# Editing a minibinder against a Bacillota G domain-containing protein

The target, a G domain-containing protein from Bacillota (possibly a single domain of it): MLNIRIGVVGNCVAGKSTLVTALRDKGYNAVNIPQEHSVSKKFWRRLTPDVIIYLRCTLETARQRRRIPWGQERLDEQWELLAEVREAAHIMILTDALTKEQVLAVAEQALSQYTQKEIN

The starting minibinder, 68 residues long: SMLEEMYERLTPRQKANYLLDKAVFEDFLVPYAKELRQEGYSEEETAEIVNKARRDVMLEYLSGYLAQ

Co-folded model of the target and the binder:
Amino acid sequence: MLNIRIGVVGNCVAGKSTLVTALRDKGYNAVNIPQEHSVSKKFWRRLTPDVIIYLRCTLETARQRRRIPWGQERLDEQWELLAEVREAAHIMILTDALTKEQVLAVAEQALSQYTQKEIN
Amino acid sequence: SMLEEMYERLTPRQKANYLLDKAVFEDFLVPYAKELRQEGYSEEETAEIVNKARRDVMLEYLSGYLAQ
């Protein structure tokens, strides 16, 4: 697998945009997969990710990160919409206690087992 | 519109990433709509689902960048 697509999924405010941007800056082929907004639990398959990173956070953390008008019921709905991709995920990151830099570091360390190293 | 106003508040780098996210998402809306029809949604239901998904996803992308 020389050029893998990394799919980033998770609940709203879990940090998907931040991680995808950071991975792209490092040269990865990363995509933000908005599965949490799809009535089809299989939407993520159409984006053909080779490796799936699942980010999650609690409502408390989401509220600390952003002024949001929704509550636990919305997160529970997203949890259900994400059920199939969660089962398929290769990497799970709980972002509640992590900085954006720590999330990137954890992601890169975990990704090393799925990427081929260049041979010099 | 609100989404357009949010977009204009992004930095140039954030705009570039948002446009990439949007392009990737839009490319898969056609097969998404087809899958919904195969799962039994009517044409009207599919259009509503796709339009709501588009609005919700664009709002989430823009909100994520503005929170950085």
């Amino acid at each position: 697998m020389l050029n893998i697509r990394i799919g980033v999924v998770g609940n709203c405010v879990a940090g998907k945009s931040t991680l995808v941007t950071a991975l792209r800056d490092k040269g990865y082929n990363a995509v933000n997969i908005p599965q949490e907004h799809s009535v089809s639990k299989k939407f993520w398959r159409r984006l053909t990710p080779d490796v799936i990173i699942y980010l999650r956070c609690t409502l408390e953390t989401a509220r600390q990160r952003r002024r949001i008008p929704w509550g636990q019921e919305r997160l529970d709905e997203q949890w259900e919409l994400l059920a199939e991709v969660r089962e398929a995920a290769h990497i799970m990151i709980l972002t509640d206690a992590l900085t954006k830099e720590q999330v990137l570091a954890v992601a890169e360390q975990a990704l090393s087992q799925y990427t081929q190293k260049e041979i010099n | 519109s609100m989404l357009e106003e949010m977009y204009e508040r992004l930095t140039p780098r954030q705009k570039a990433n948002y446009l990439l996210d949007k392009a990737v998402f839009e490319d898969f809306l056609v097969p998404y709509a087809k899958e919904l029809r195969q799962e039994g949604y009517s044409e009207e239901e599919t259009a509503e689902i796709v339009n709501k998904a588009r609005r919700d996803v664009m709002l989430e992308y823009l909100s994520g960048y503005l929170a950085q």

The binder's second and third helices lay across a chemically mixed site. Helix 2 formed salt bridges with target Arg24 and Asp25 and set aromatic rings against Pro34, Phe43, Arg46 and Leu47. Helix 3 ran past target His37 and Asn32 toward Ser17.

All structures and binding effects here, however plausible, were computed rather than measured. Each mutant was built from and compared with the reference, meaning the best design so far. Edits always refer to the binder.

## Mutant 1: V24P and Q68T

The V24P/Q68T mutant showed much better predicted binding and became the reference. In the binder's tail, Gln68 had only grazed the target, whereas the compact Thr68 settled against target Ser17 and Thr18. Pro24, in helix 2, stayed marginal to the interface. Binder Asn17 and Tyr65 gained hydrogen bonds to target Arg24, while Tyr32 let go of target Ser38. Either tail packing or a reshaped helix could have been responsible.

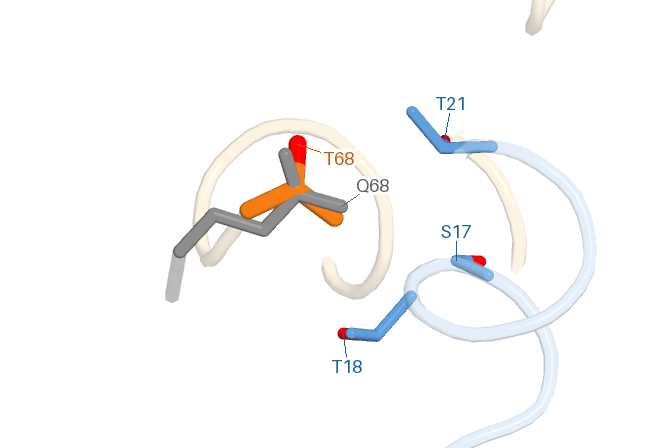
Q68T beside target Ser17, Thr18 and Thr21, with the old side chain gray, the new one orange and target residues blue. Dashes in these pictures mark polar contacts in a single prediction; the discussion ignores those that don't recur across predictions.

## Mutant 2: E35Q and E60L

Carrying E35Q and E60L, the binder formed a far weaker predicted interaction than the reference, with no reliable placement on the target. Binder Glu35 had formed a salt bridge with target Arg46, and Glu60 with target Lys16. Neutral replacements cannot supply that charge pairing, a plausible cause.

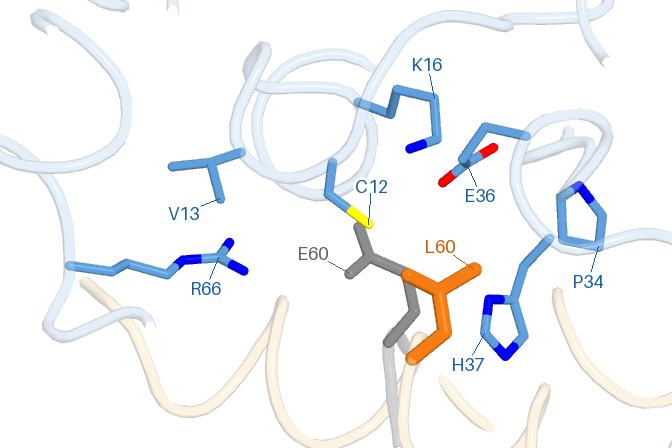
E60L near target Cys12, Lys16, Glu36 and His37.

## Mutant 3: D21Y and Y61S

D21Y with Y61S appeared to impair modelled binding severely, leaving the pose uncertain. Binder Asp21 had linked target Arg24 and Asn32, while Tyr61 had rested on target Asn32 and Pro34. One edit swapped a charge for bulk and the other removed a ring, so either could have hurt.

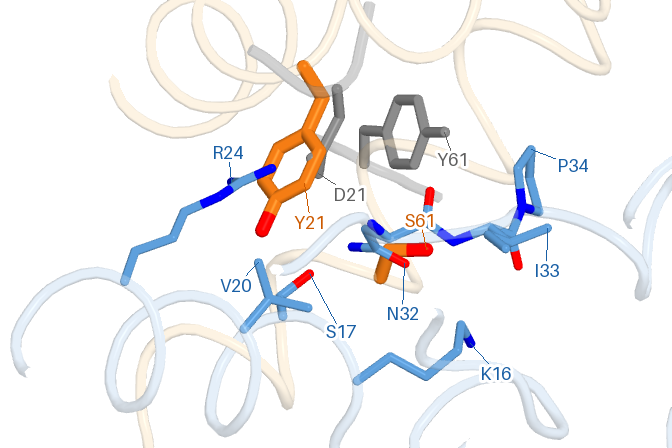
Y61S and D21Y laid onto the reference pose, near target Arg24, Asn32 and Pro34.

## Mutant 4: N17F and D56P

The predicted interaction of the N17F/D56P mutant lost much of its strength, and no convincing complex emerged. Binder Asn17 had hydrogen-bonded to target Arg24, which a phenylalanine side chain cannot do. Asp56 had leaned on target His37, and proline there may have distorted helix 3.

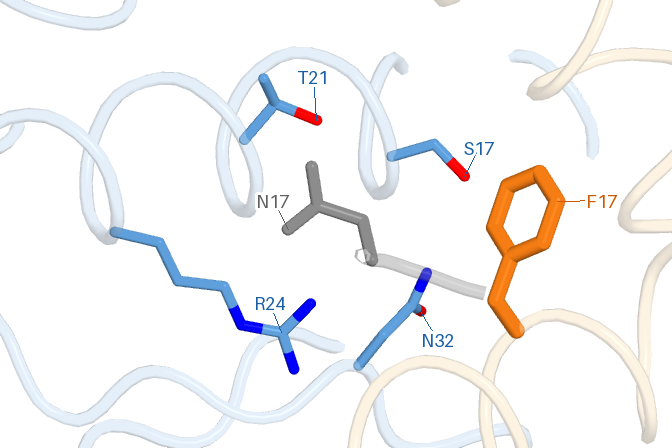
N17F laid onto the reference pose, beside target Thr21 and Arg24.

## Mutant 5: Y32F and V57A

The Y32F/V57A mutant showed poorer predicted binding. Lacking a hydroxyl, binder Phe32 still touched target Val39 but lost the hydrogen bond to its backbone and the contact with Ser40. The smaller Ala57 reached target Pro34 but no longer His37. Both edits trimmed atoms that had apparently been useful.

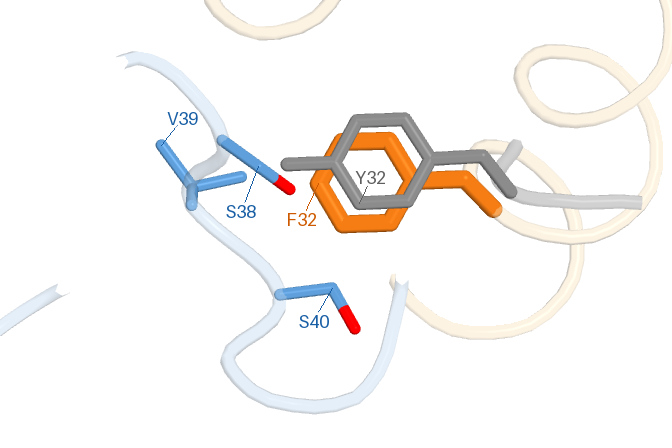
Y32F beside target Ser38, Val39 and Ser40.

## Mutant 6: Y32D and Y61H

With Y32D and Y61H, the binder was predicted to hold the target far more weakly, and its position was unresolved. Aspartate probably could not replace binder Tyr32 against target Val39 and Ser40. Histidine kept a ring at position 61, though with less reach toward the backbone of target Asn32.

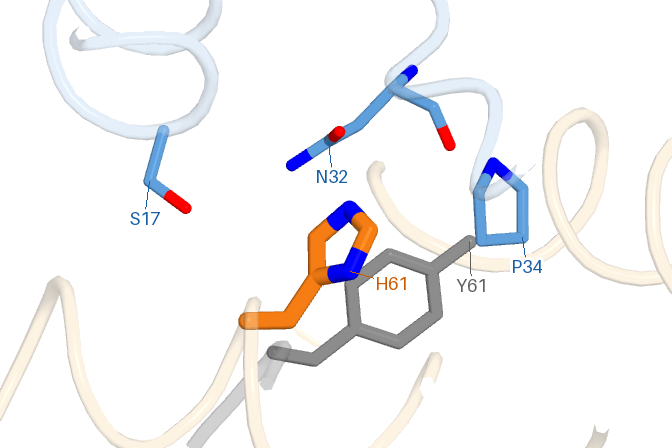
Y61H laid onto the reference pose, near target Ser17, Asn32 and Pro34.

## Mutant 7: D56N and Y65F

D56N and Y65F appeared to weaken computed binding greatly. Binder Asn56 still met target His37, and Phe65 still met target Ser17, but Tyr65's hydrogen bond to target Arg24 was gone. Binder Tyr32 also slipped off target Ser40. The missing hydroxyl or charge may have mattered, though these modest changes hardly explain so large a drop.

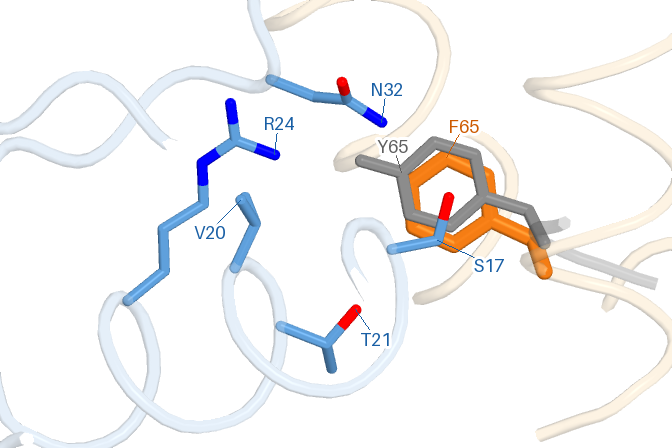
Y65F near target Ser17, Arg24 and Asn32.

## Mutant 8: E60Y and G64S

The modelled interaction of the E60Y/G64S mutant fell far below that of the reference, and the pose shifted. Binder Glu60 had paired with target Lys16, and Gly64 had skimmed target Ser17 and Arg66. Their replacements both met target Arg5 and Asn29 instead. Packing on target Asn32, Ser40 and His37 was lost, and the new contacts apparently did not compensate.

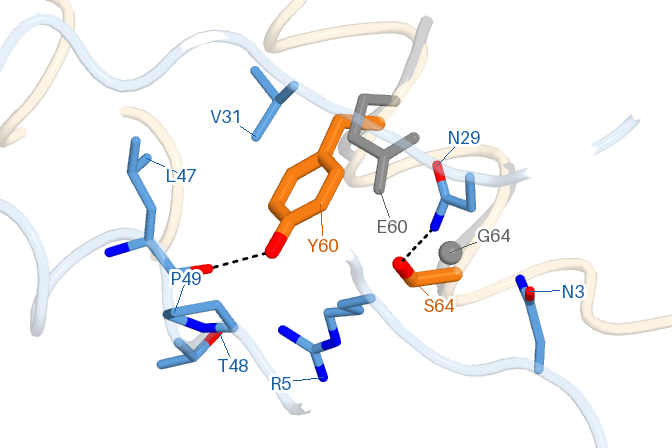
E60Y and G64S near target Arg5, Asn29, Val31 and Leu47, with the old binder laid onto the new pose.

## Mutant 9: K15R and A53E

The K15R/A53E mutant showed better predicted binding, and both edits entered the reference. On helix 3, Ala53 had scarcely reached target His37. The longer Glu53 lay against it and Ser38, hydrogen-bonding to the serine. Binder Phe28 also gained contact with target Leu47. Position 15 had no lasting contact before or after, making Glu53 the likelier contributor, though it was never tested alone.

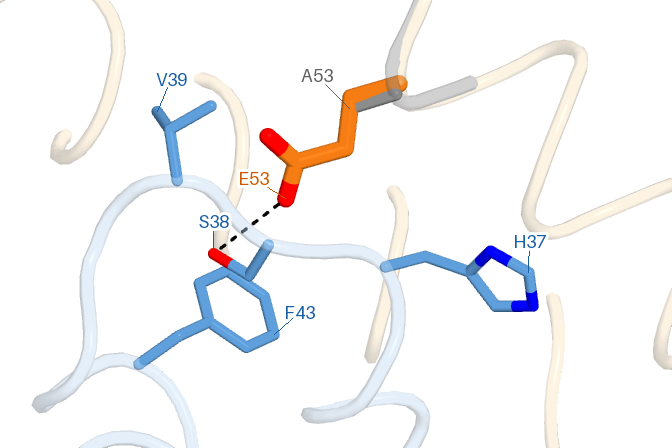
A53E near target His37, Ser38, Val39 and Phe43.

## Mutant 10: L20P and S63D

Carrying L20P and S63D, the binder made a much weaker predicted interaction and found no dependable pose. Binder Leu20 had rested against target Arg24, while Ser63 had only brushed target Arg66. Proline may have both removed that packing and strained a helix already containing Pro24 and Pro31.

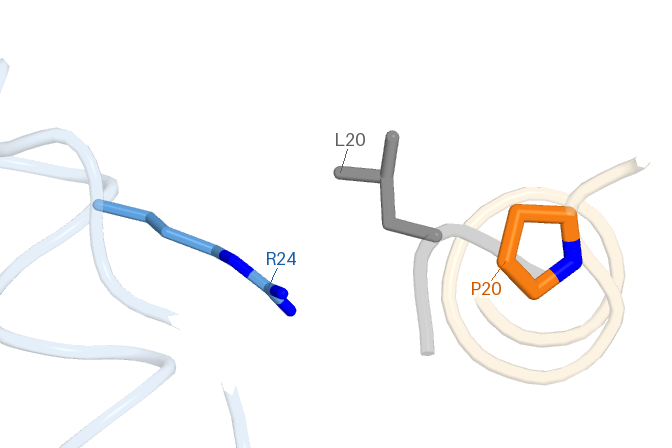
L20P laid onto the reference pose, beside target Arg24.

## Mutant 11: D21E and V57A

D21E with V57A appeared to damage modelled binding badly, leaving no trustworthy pose. Glutamate kept the charge of binder Asp21, but its extra length may have spoiled the fit to target Arg24 and Asn32. V57A again shortened a side chain facing target Pro34 and His37, so the blame could be shared.

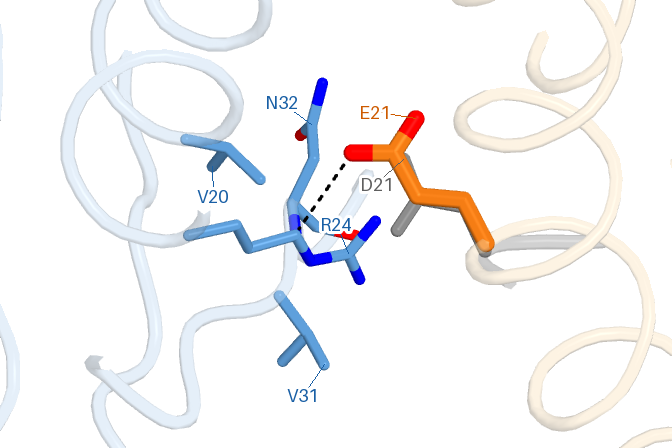
D21E near target Val20, Arg24, Val31 and Asn32.

## Mutant 12: Y61I and G64L

The computed interaction of the Y61I/G64L mutant weakened sharply, and its geometry was uncertain. Isoleucine could not reproduce binder Tyr61's hydrogen bond to the backbone of target Asn32. Leucine may also have crowded the space where Gly64 had approached target Ser17 and Arg66.

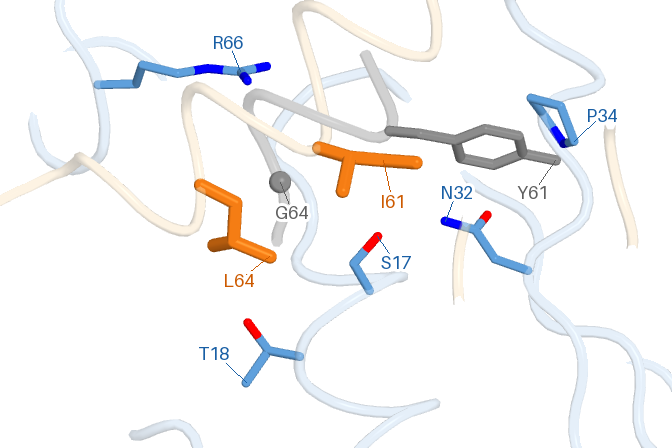
Y61I and G64L near target Ser17, Asn32, Pro34 and Arg66.

## Mutant 13: E35R and Y65H

The E35R/Y65H mutant showed far poorer predicted binding, without a settled pose. Reversing the charge of binder Glu35 probably turned attraction to target Arg46 into repulsion. Histidine may also have been too short to replace Tyr65, which had touched target Ser17 and hydrogen-bonded to Asn32.

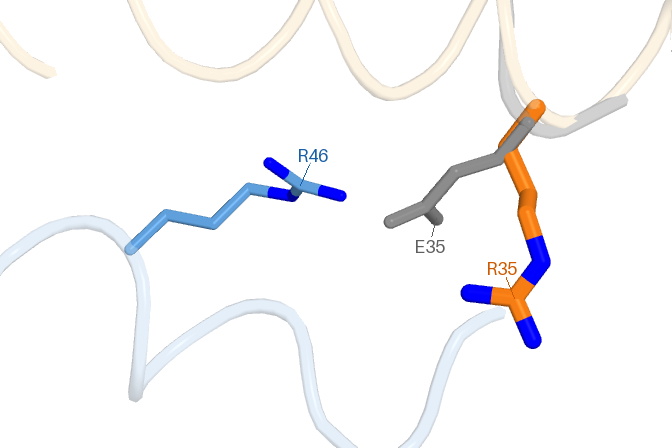
E35R laid onto the reference pose, beside target Arg46.

## Mutant 14: F25E and E35A

With F25E and E35A, the binder was expected to bind much more weakly and could not be placed reliably. Binder Phe25 had covered target Pro34 and Phe43, a nonpolar patch where burying a charge is likely costly. Alanine at 35 also removed the partner of target Arg46.

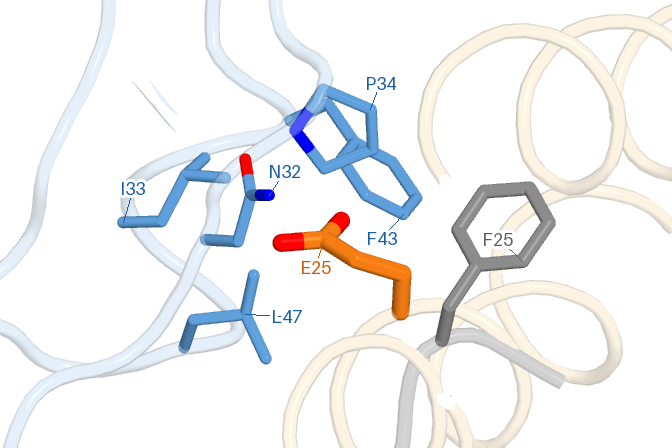
F25E laid onto the reference pose, near target Pro34, Phe43 and Leu47.

## Mutant 15: N17D and T68K

N17D and T68K appeared to impair predicted binding heavily. Binder Asp17 gained a salt bridge to target Arg24 and a hydrogen bond to Thr21, but Lys68 lost threonine's hold on target Ser17 and Thr18. Hydrogen bonds from binder Asp21 and Tyr65 to target Asn32 also vanished, as did Glu60's bridge to target Lys16. These losses seemingly outweighed the local gain.

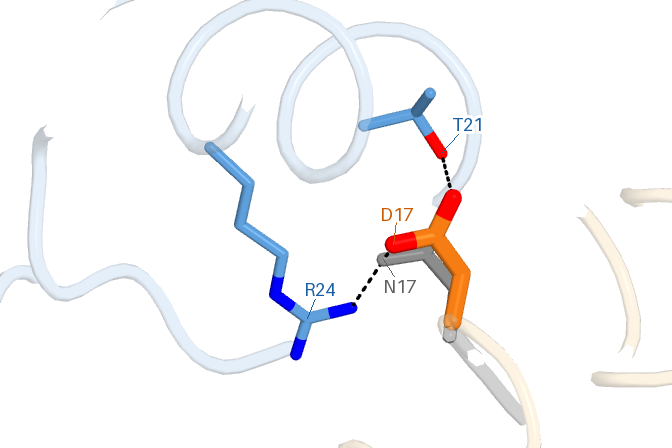
N17D beside target Thr21 and Arg24.

## Mutant 16: E53V and Y61V

The E53V/Y61V mutant lost a great deal of predicted strength and had no clear pose. Binder Glu53 had hydrogen-bonded to target Ser38, and Tyr61 to target Asn32. Valine's side chain is short, nonpolar and not especially suited to helices, any of which could have contributed.

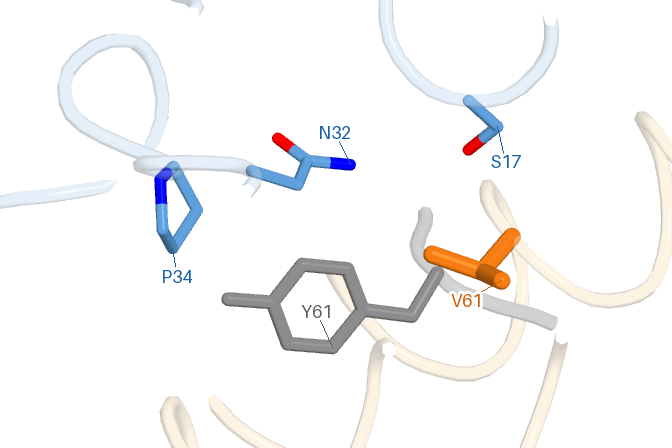
Y61V near target Ser17, Asn32 and Pro34.

## Mutant 17: N17S and D56E

The N17S/D56E mutant showed much poorer computed binding in a shifted pose. Binder Ser17 held target Arg24 only through its backbone, and Glu56 made just glancing contact with target His37. Binder Glu35's salt bridge to target Arg46 also broke. Side-chain length may have mattered even with polarity preserved.

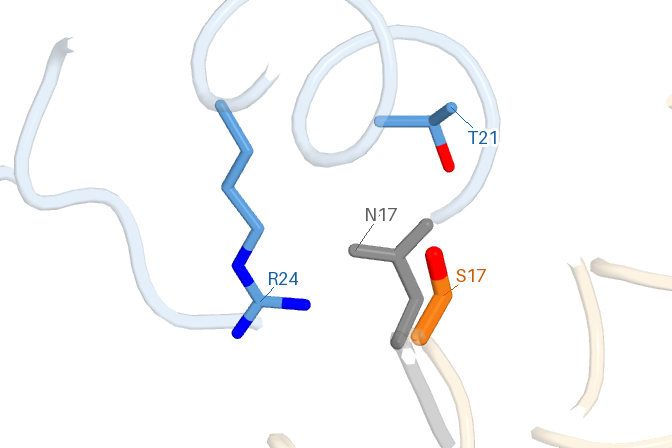
N17S beside target Thr21 and Arg24.

## Mutant 18: F25Y and Y61Q

Carrying F25Y and Y61Q, the binder roughly matched the reference in predicted strength, and the edits were not kept. Binder Tyr25 preserved the packing on target Pro34 and Phe43, while Gln61 only grazed Tyr61's former partners, target Asn32 and Pro34. New hydrogen bonds from binder Glu35 to target Ser40 and from Glu60 to the backbone of target Val13 may have compensated. Tyr61 was therefore replaceable in this setting.

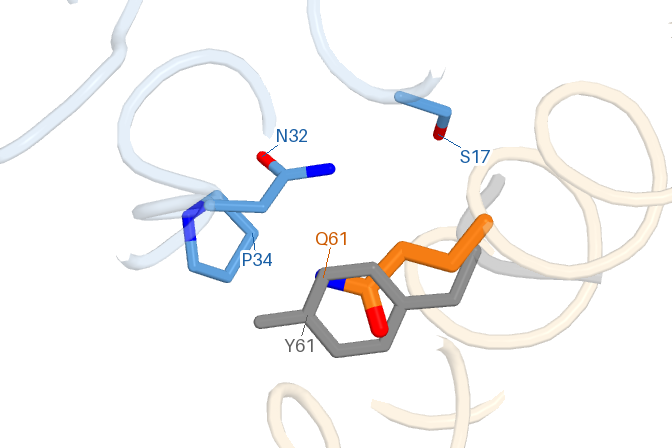
Y61Q near target Ser17, Asn32 and Pro34.

## Mutant 19: P31V and M58E

P31V with M58E appeared to improve modelled binding, and both were kept. Binder Val31 lay against target Arg46 as proline had, and position 58 made no persistent contact either way. Packing rearranged elsewhere: binder Phe28, Val57 and Glu60 gained target Ser40, Phe43 and Pro34 respectively, while Phe25 left target Pro34 and Phe28 left target Leu47. Removing proline may have relaxed helix 2, but the contacts do not settle the cause.

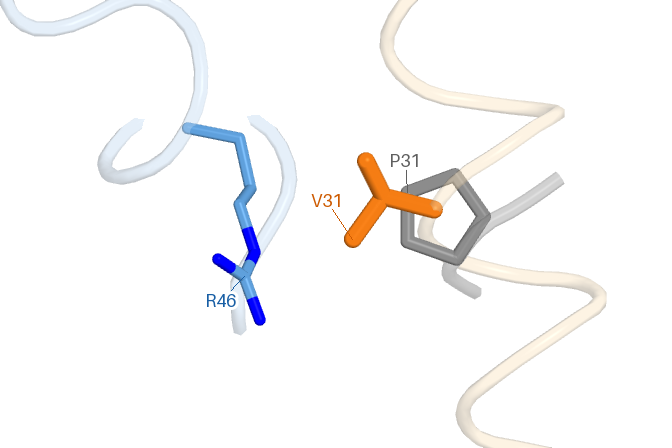
P31V beside target Arg46.

## The final design

Mutant 19 was the overall best, with far better predicted binding than the start. It carried K15R, V24P, P31V, A53E, M58E and Q68T.

Its sequence: SMLEEMYERLTPRQRANYLLDKAPFEDFLVVYAKELRQEGYSEEETAEIVNKERRDVELEYLSGYLAT

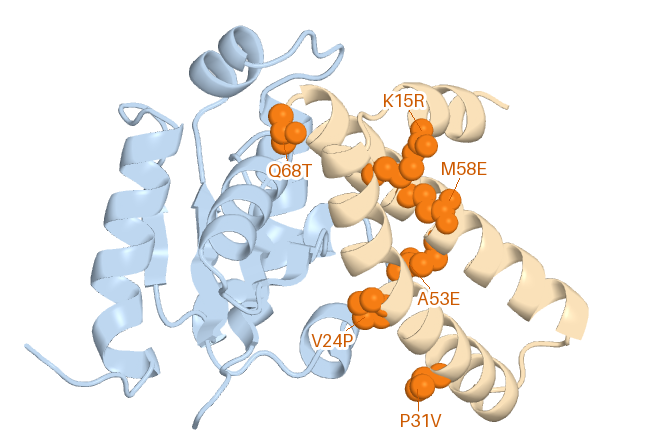
The final complex, with the target pale blue, the binder pale orange and side chains that differ from the start as orange spheres.

## What this target wants from a binder

Because edits came in pairs, these preferences are inferences. The predictions favored acidic binder residues opposite the target's positive charges: Asp21 for Arg24, Glu35 for Arg46 and Glu60 for Lys16. Binder Asn17, Leu20 and Tyr65 completed the cluster around target Arg24.

Against target Pro34 and Phe43, they favored nonpolar packing, from an aromatic ring at binder position 25 and valine at 57. Along target Ser38 to Ser40, they favored the reach and polar tips of binder Tyr32 and Glu53, while a compact Thr68 suited target Ser17 and Thr18. Binder Tyr61 fitted target Asn32, although glutamine was tolerated alongside F25Y.

The predictions disfavored pairs that removed the salt-bridging acids, put charge on the nonpolar patch, stripped the hydroxyl from binder Tyr32 or Tyr65, or replaced Asp56 or Gly64. Proline depended on position, accompanying a large gain at 24 and large losses at 20 and 56. Even conservative swaps often fared badly, which suggests that this site rewards side-chain length and geometry as well as matching chemistry.